Target: a toxin from Gammaproteobacteria, possibly a single domain of it: MLEIKIRPLARKDLVEIWRYTAKTWGQPQADLYVTNISTQVSKLADNPTMGRSVDEIFTNCRLYPCGRHILLYQVAHQSLEIVRVLHQSMDVASQPLA

Starting nanobody (VHH), numbered sequentially along the chain: QVQLQESGGGLVQAGGSLRLSCAASGRTSRLLGMGWFRKAPGKEREFVAAINILFEEIYYADSVKGRFAFSRDNAKNTVYLQMNSLKPEDTAVYYCVASTINSSYLGNPEVYNYWGQGTQVTVSS

The predicted pose of the binder on its target:
Amino acid sequence: MLEIKIRPLARKDLVEIWRYTAKTWGQPQADLYVTNISTQVSKLADNPTMGRSVDEIFTNCRLYPCGRHILLYQVAHQSLEIVRVLHQSMDVASQPLA
Amino acid sequence: QVQLQESGGGLVQAGGSLRLSCAASGRTSRLLGMGWFRKAPGKEREFVAAINILFEEIYYADSVKGRFAFSRDNAKNTVYLQMNSLKPEDTAVYYCVASTINSSYLGNPEVYNYWGQGTQVTVSS
């Protein structure tokens, strides 16, 4: 199992997802939704090739769908790095990577 | 799955300080919260402090704000509680707690699915 690292922009993405979900559907649903995202990140750390390669867009990146969002991540020798957590409707290629 | 080991408890004079430590071992990659609760004789368990690991936000009970400082060593999966300006009413068994769920209600003991054995803190007058 790879070590999980979350980039600052991805952490901000998760906070904003929580805040939006809490405002729209209530805090219990927001807690559940973000917990489920974290569970999927753990699954990716166990099997990092589950996501689709998007090396043509961002070097060494993969995408994995998670609920209404997409996990953008990179795989290093000993770590899985979550680069962004983007809404499925977003144009991935236009997003900054921090 | 996750084991929590507290240390650093003991006897201290009022106004003194103690530093508690809690090391998490086992399957710690899914932890989303860690913190401290305390139980004094004849009282219910009371929230002290905790961190939402995913958001990196620290929360304190009103009764300890300004006196206690919570910190976390990410590399060692260890949390600390620096307790300053201790009062006799801080006397309790302090429990390290951990959770695998993301929660906005870190003061609720039912959020935590792992509990340490506890360490006694006694503050004499």

All structures were computed rather than measured, as was every judgement of whether an edit strengthened, weakened or preserved binding.

## Step 1: Glu56 and Ile101

The first step paired Glu56 to Tyr in the nanobody's CDR2 with Ile101 to Arg in CDR3. Glu56 had packed against the target's Arg11 and formed a salt bridge with it, while Ile101 only grazed the target's Thr35.

Here is what the pair did in the prediction: it lowered affinity. The variant could not be placed reliably on the target, and both edits were dropped. Tyrosine has no negative charge to offer Arg11, so losing the salt bridge was a plausible cause, though the arginine at 101 may also have contributed.

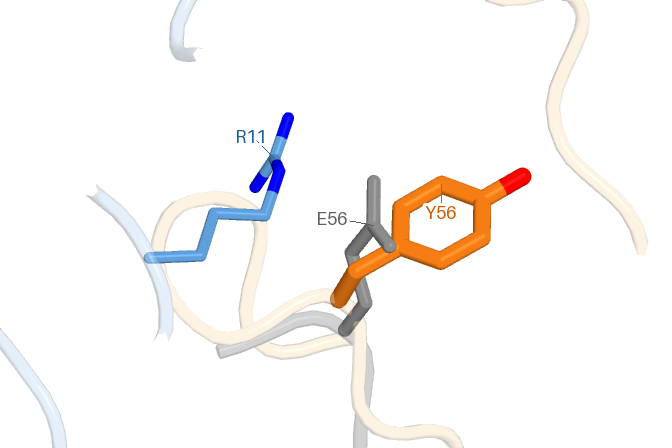
Glu56 to Tyr beside the target's Arg11, with the old side chain in gray, the new one in orange and the target in blue. These views use one predicted model apiece and draw its polar contacts as dashes; the text counts only contacts that most of the models share.

## Step 2: Arg30

The edit was Arg30 to Trp in CDR1. The arginine had made only glancing contact with Ser42, on a target helix.

The calculation suggested that tryptophan weakened binding, and the parent sequence stayed. No dependable pose emerged. Such a light contact did little to explain the loss, but arginine's long, flexible, charged side chain may have suited this polar spot better than a rigid ring.

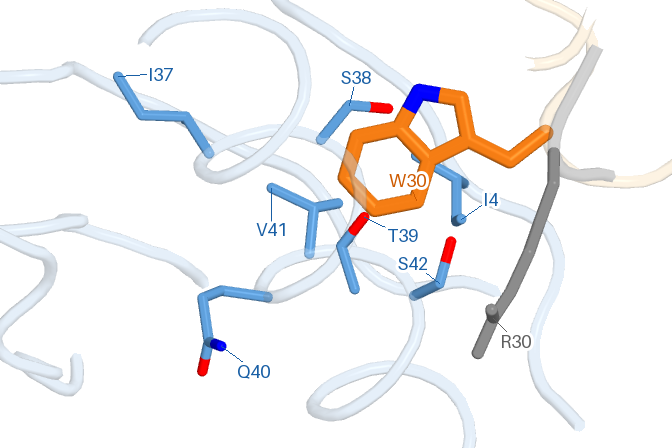
Arg30 to Trp, laid onto the earlier design's pose, near target residues including Ser38, Thr39 and Ser42.

## Step 3: Arg27 and Asn102

This step combined Arg27 to Pro in CDR1 with Asn102 to Ser in CDR3. The binder's Arg27 had brushed the target's Asp46. Asn102 had rested on the target's Val34 and made a backbone hydrogen bond to Thr35.

As modelled, this variant may well have bound less tightly than the parent sequence, and it was set aside. Its position on the target was uncertain. Proline restricts a loop's backbone, and serine offers less surface to Val34; either could have been responsible.

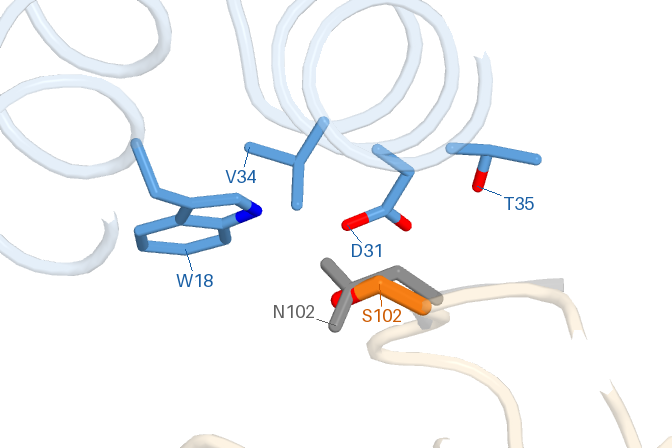
Asn102 to Ser, with the target's Trp18, Asp31, Val34 and Thr35.

## Step 4: Arg30

Arg30, the CDR1 residue that skimmed the target's Ser42, was changed to Tyr.

The predicted effect was lower affinity, so arginine remained. Again there was no trustworthy pose to inspect. Tyrosine is smaller than tryptophan and carries a hydroxyl, yet neither could stand in for arginine, which hinted that the charge or flexible reach mattered.

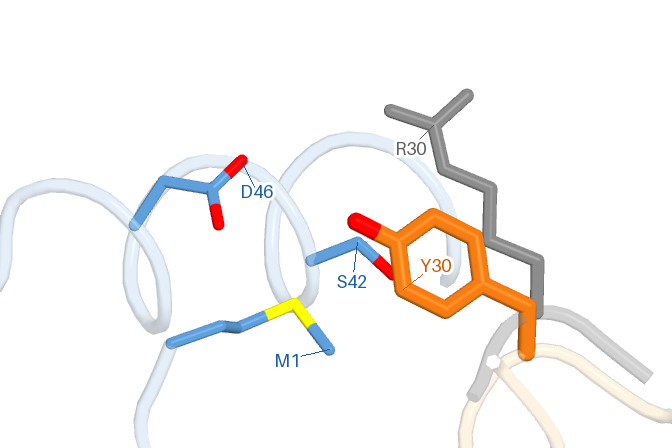
Arg30 to Tyr, with the target's Met1, Ser42 and Asp46.

## Step 5: Asn108

The edit was Asn108 to Arg in CDR3. The asparagine had no persistent contact with the target.

The computed verdict was that arginine strengthened binding, and this variant became the parent sequence. Arg108 made no lasting contact either, so the gain had no direct explanation at the interface. An effect on the loop's shape or the binder's overall charge was possible.

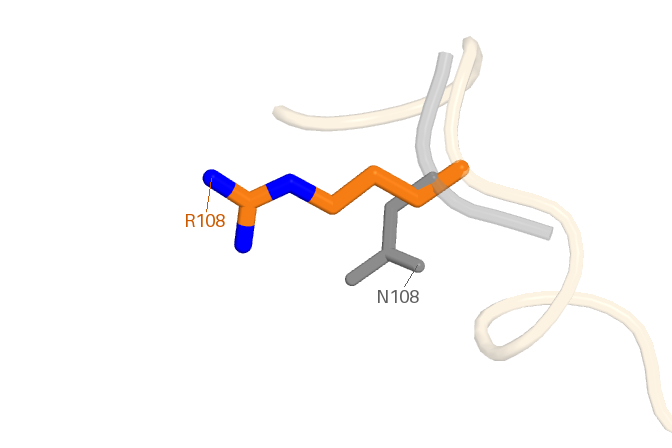
Asn108 to Arg, with no target residue close enough to be drawn.

## Step 6: Arg30 and Asn102

Arg30 to Ser was combined with Asn102 to Tyr. In the new parent sequence, Arg30 packed against the target's Ser42, while Asn102 still lay on Val34 and held its backbone hydrogen bond to Thr35.

This variant was predicted to bind far less tightly than the parent sequence and was discarded. The model found no convincing placement for it. One edit shortened a CDR1 side chain and removed its charge, the other added bulk in CDR3, and this step could not separate their effects.

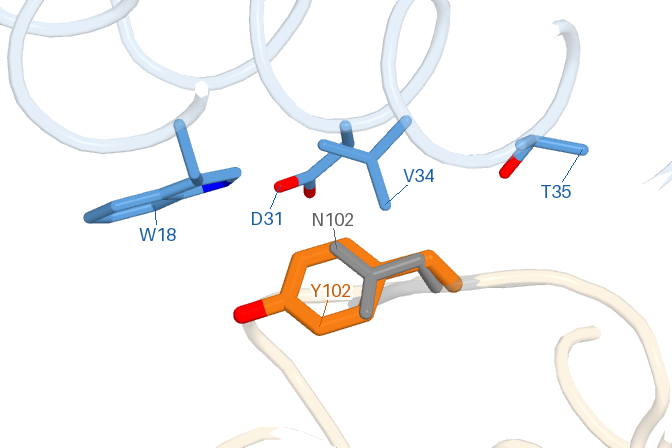
Asn102 to Tyr among the target's Trp18, Asp31, Val34 and Thr35.

## Step 7: Leu32 and Asn102

The edits were Leu32 to Ile in the binder's CDR1 and Asn102 to Ser. Leu32 had leaned on the target's Thr35 and Ser38, on the same helix where Asn102 met Val34 and Thr35.

Together they sharply lowered the predicted affinity, and neither was kept. The binding mode was left unresolved. Isoleucine branches closer to the backbone than leucine, and serine is shorter than asparagine, so the pair may have loosened the fit to this helix from two loops at once.

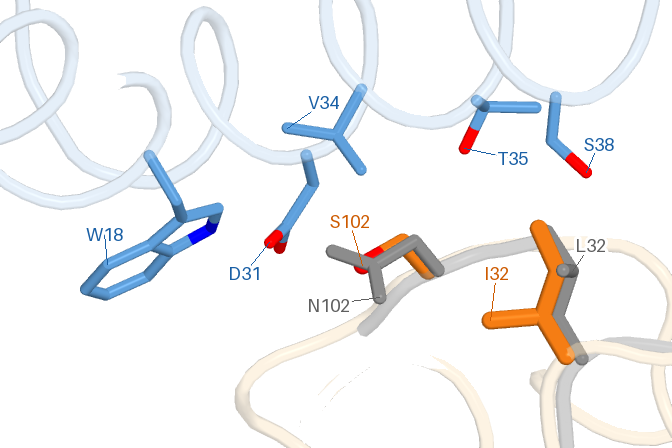
Asn102 to Ser and Leu32 to Ile, with the target's Trp18, Asp31, Val34, Thr35 and Ser38.

## Step 8: Ile53

Ile53 to Trp was tried in CDR2, where the isoleucine had just reached the target's Arg11.

The calculation indicated that this edit weakened binding, and the parent sequence was unchanged. With no reliable pose, the cause remained unclear. In this sequence, the larger ring may have unsettled the fit of the neighbouring binder residues Leu54, Phe55 and Glu56.

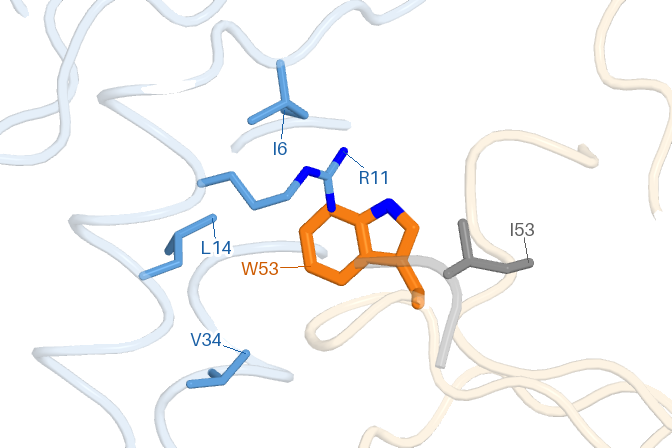
Ile53 to Trp, with the target's Ile6, Arg11, Leu14 and Val34.

## Step 9: Asn102

Asn102 to Tyr was now made by itself, replacing the residue that sat on the target's Val34 and hydrogen-bonded through the backbone to Thr35.

Taken alone, the Tyr102 variant was expected to bind less tightly than the parent sequence, and it was not adopted. The tyrosine kept the backbone bond and packed against the target's Trp18, Asp31, Val34 and Thr35. Elsewhere, however, the binder's Ser29 lost contact with the target's Met1, and Tyr105 lost its hydrogen bond to the target's Gln27. The ring apparently found room, but perhaps by shifting the binder at a cost to other contacts.

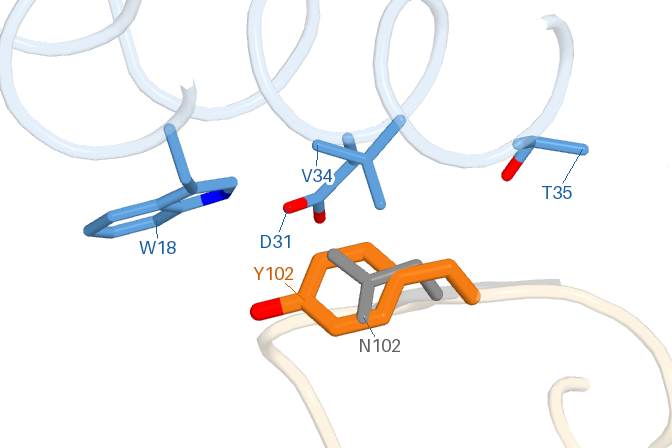
Asn102 to Tyr, with Trp18, Asp31, Val34 and Thr35 of the target.

## Step 10: Phe55

The edit was Phe55 to Thr in CDR2. The phenylalanine had nestled against the target's Leu14, Val15, Trp18 and Val34, a hydrophobic patch on its helices.

In the prediction, threonine cut affinity drastically, so Phe55 stayed. The variant had no well-defined pose. A small, polar side chain could hardly cover the same nonpolar surface, which suggested that the phenyl ring was a main anchor.

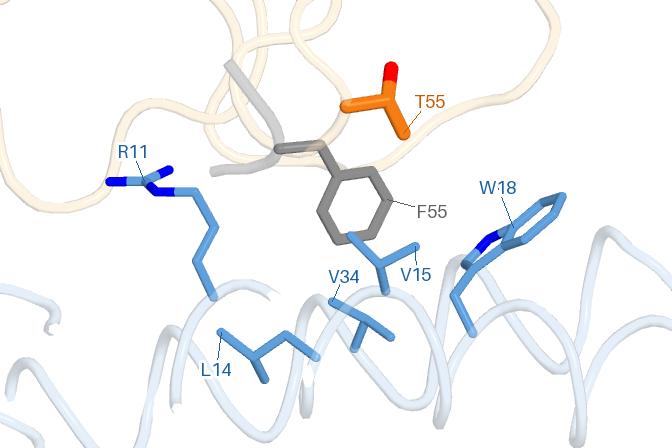
Phe55 to Thr, with the target's Arg11, Leu14, Val15, Trp18 and Val34.

## Step 11: Asn102 and Ser103

Adjacent CDR3 residues were changed, Asn102 to Arg and Ser103 to Asp. Asn102 had contacted the target's Val34 and Thr35, and Ser103 had lightly touched its Asp31.

The modelled result was much weaker binding, and both edits were abandoned. No credible complex was obtained. Aspartate would have brought a negative charge close to Asp31, and arginine a positive one against the nonpolar Val34. Either mismatch could have mattered.

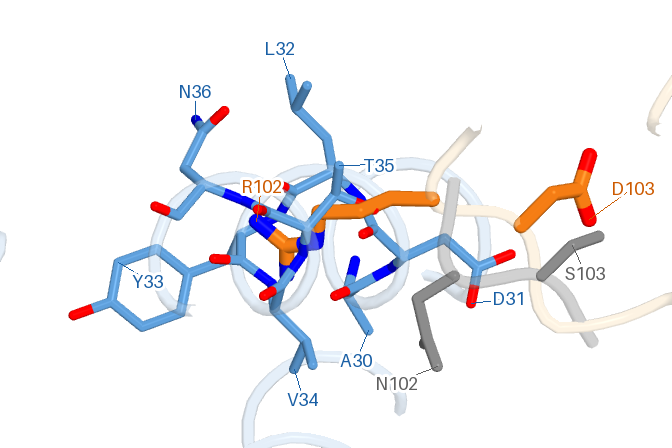
Asn102 to Arg and Ser103 to Asp, laid onto the earlier design's pose, near target residues including Asp31, Val34 and Thr35.

## Step 12: Ser103

Ser103, with its marginal contact to the target's Asp31, was changed to Tyr.

By the computed estimate, this variant may well have bound about as tightly as the parent sequence, which was retained. Tyr103 likewise only grazed Asp31. The binder's Arg30 no longer packed on the target's Ser42, and Ser104 lost a hydrogen bond to Asp31. The position seemed to have room for a large neutral side chain without gaining anything from it.

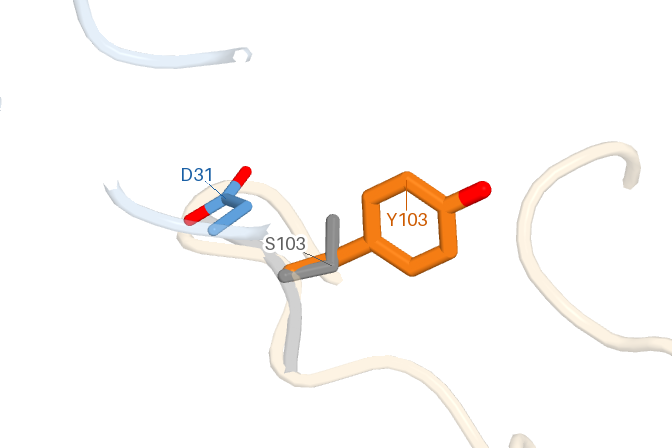
Ser103 to Tyr beside the target's Asp31.

## Step 13: Ile101 and Ser103

Ile101 to Leu was paired with Ser103 to Arg. In the current parent sequence, Ile101 packed on the target's Thr35, and Ser103 lay at the fringe of Asp31.

The pair lowered predicted affinity by a wide margin and was not carried forward. The pose was too uncertain to show whether arginine could pair with Asp31. As tyrosine had been tolerated at 103, size alone seemed an unlikely cause; the added charge or the altered branching at 101 remained candidates.

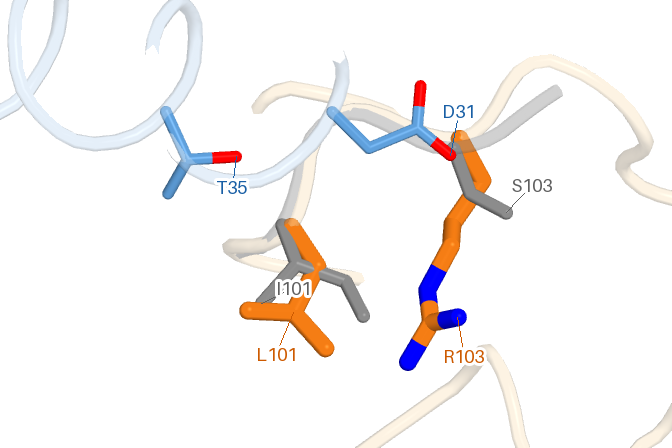
Ile101 to Leu and Ser103 to Arg, with the target's Asp31 and Thr35.

## Step 14: Arg30 and Glu56

The edits were Arg30 to Tyr and Glu56 to Asp. Arg30 had rested against the target's Ser42, and Glu56 had packed on and salt-bridged its Arg11.

The calculation pointed to greatly weakened binding, and the parent sequence stood. The variant did not settle into a clear pose. Aspartate keeps the charge but is one carbon shorter, so it may have reached Arg11 poorly. Tyr30 had already been unfavourable in the starting design, however, so the loss could not be pinned on Asp56.

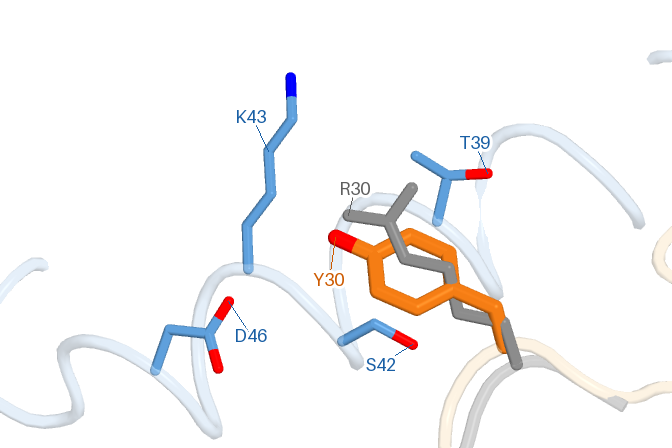
Arg30 to Tyr, with the target's Thr39, Ser42, Lys43 and Asp46.

## Step 15: Arg30

Arg30 to Ser was tested singly, shortening the side chain that lay against the target's Ser42.

On its own, the Ser30 variant was predicted to bind less tightly than the parent sequence, and arginine was kept. Its placement was again unreliable. A small polar residue had now fallen short here alongside two aromatic ones, so excess bulk could not be the common cause. Arginine's charge or flexible length was the likelier missing feature.

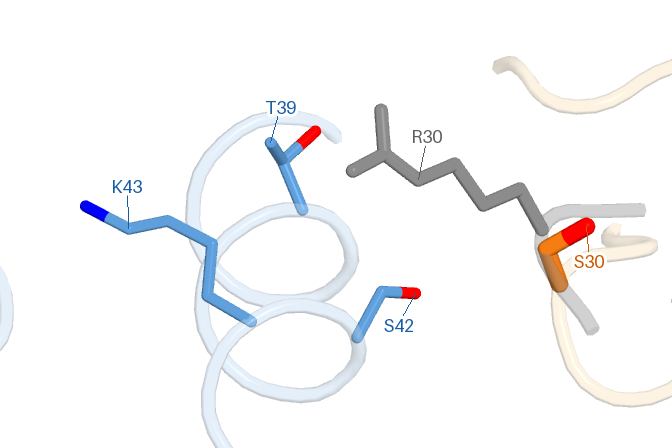
Arg30 to Ser, with the target's Thr39, Ser42 and Lys43.

## Step 16: Ile53 and Asn102

This step combined Ile53 to Trp in CDR2 with Asn102 to Tyr in CDR3. Ile53 had grazed the target's Arg11, and Asn102 had packed on Val34 with a backbone hydrogen bond to Thr35.

Here is what the pair did in the prediction: it greatly raised affinity, and the variant became the parent sequence. Trp53 made a backbone hydrogen bond to Arg11. Tyr102 packed on the target's Trp18, Asp31 and Val34 and kept the bond to Thr35. The binder's Leu54 gained contact with Val15 and Trp18, while Phe55 left Leu14 and reached Arg19. In CDR1, Ser29 and Arg30 lost their contacts with the target's Met1 and Ser42.

Each edit alone had been unfavourable in the same parent sequence, so the gain belonged to the combination. The two rings may together have reseated the binder, bringing CDR2 more fully onto the helix that carries Trp18.

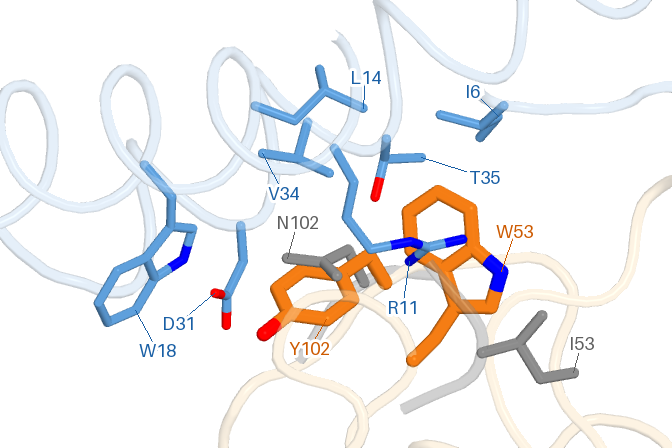
Asn102 to Tyr and Ile53 to Trp, with the target's Ile6, Arg11, Leu14, Trp18, Asp31, Val34 and Thr35.

## The resulting design

The best design overall carried Ile53 to Trp, Asn102 to Tyr and Asn108 to Arg. It was predicted to bind far better than the starting nanobody, and its interface was modelled with confidence.

Final sequence: QVQLQESGGGLVQAGGSLRLSCAASGRTSRLLGMGWFRKAPGKEREFVAAINWLFEEIYYADSVKGRFAFSRDNAKNTVYLQMNSLKPEDTAVYYCVASTIYSSYLGRPEVYNYWGQGTQVTVSS

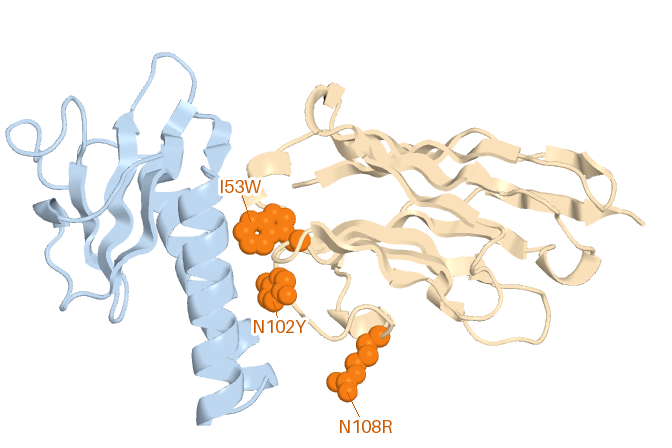
The whole final complex, with the target in pale blue, the binder in pale orange and the side chains that differ from the start as orange spheres.

## What the target wanted from a binder

The predictions favoured hydrophobic side chains over the target's helical patch of Leu14, Val15, Trp18 and Val34. The binder's Leu54, Phe55 and Tyr102 covered it, and Tyr102 paid off only in company with Trp53. Beside the patch, the target's Arg11 was met by backbone hydrogen bonds from Trp53 and Leu54 and a salt bridge from Glu56, where glutamate appeared the safest choice.

Further along the interface, the small, polar Ser104 hydrogen-bonded to the target's Gln27 and Asp31, and Tyr105 packed on Gln27. The binder's aliphatic Ile101 and Leu32 rested on Thr35 and Ser38, respectively. Arginine was preferred at binder positions 30 and 108, although neither had a steady target contact in the final model.

The predictions argued against a small polar residue at 55, against aromatics or serine at 30, and against adding Trp53 or Tyr102 without the other. Changes at 32, 56 and 101, serine or arginine at 102, and charged residues at 103 appeared only in unfavourable pairs, so the case against each was less certain.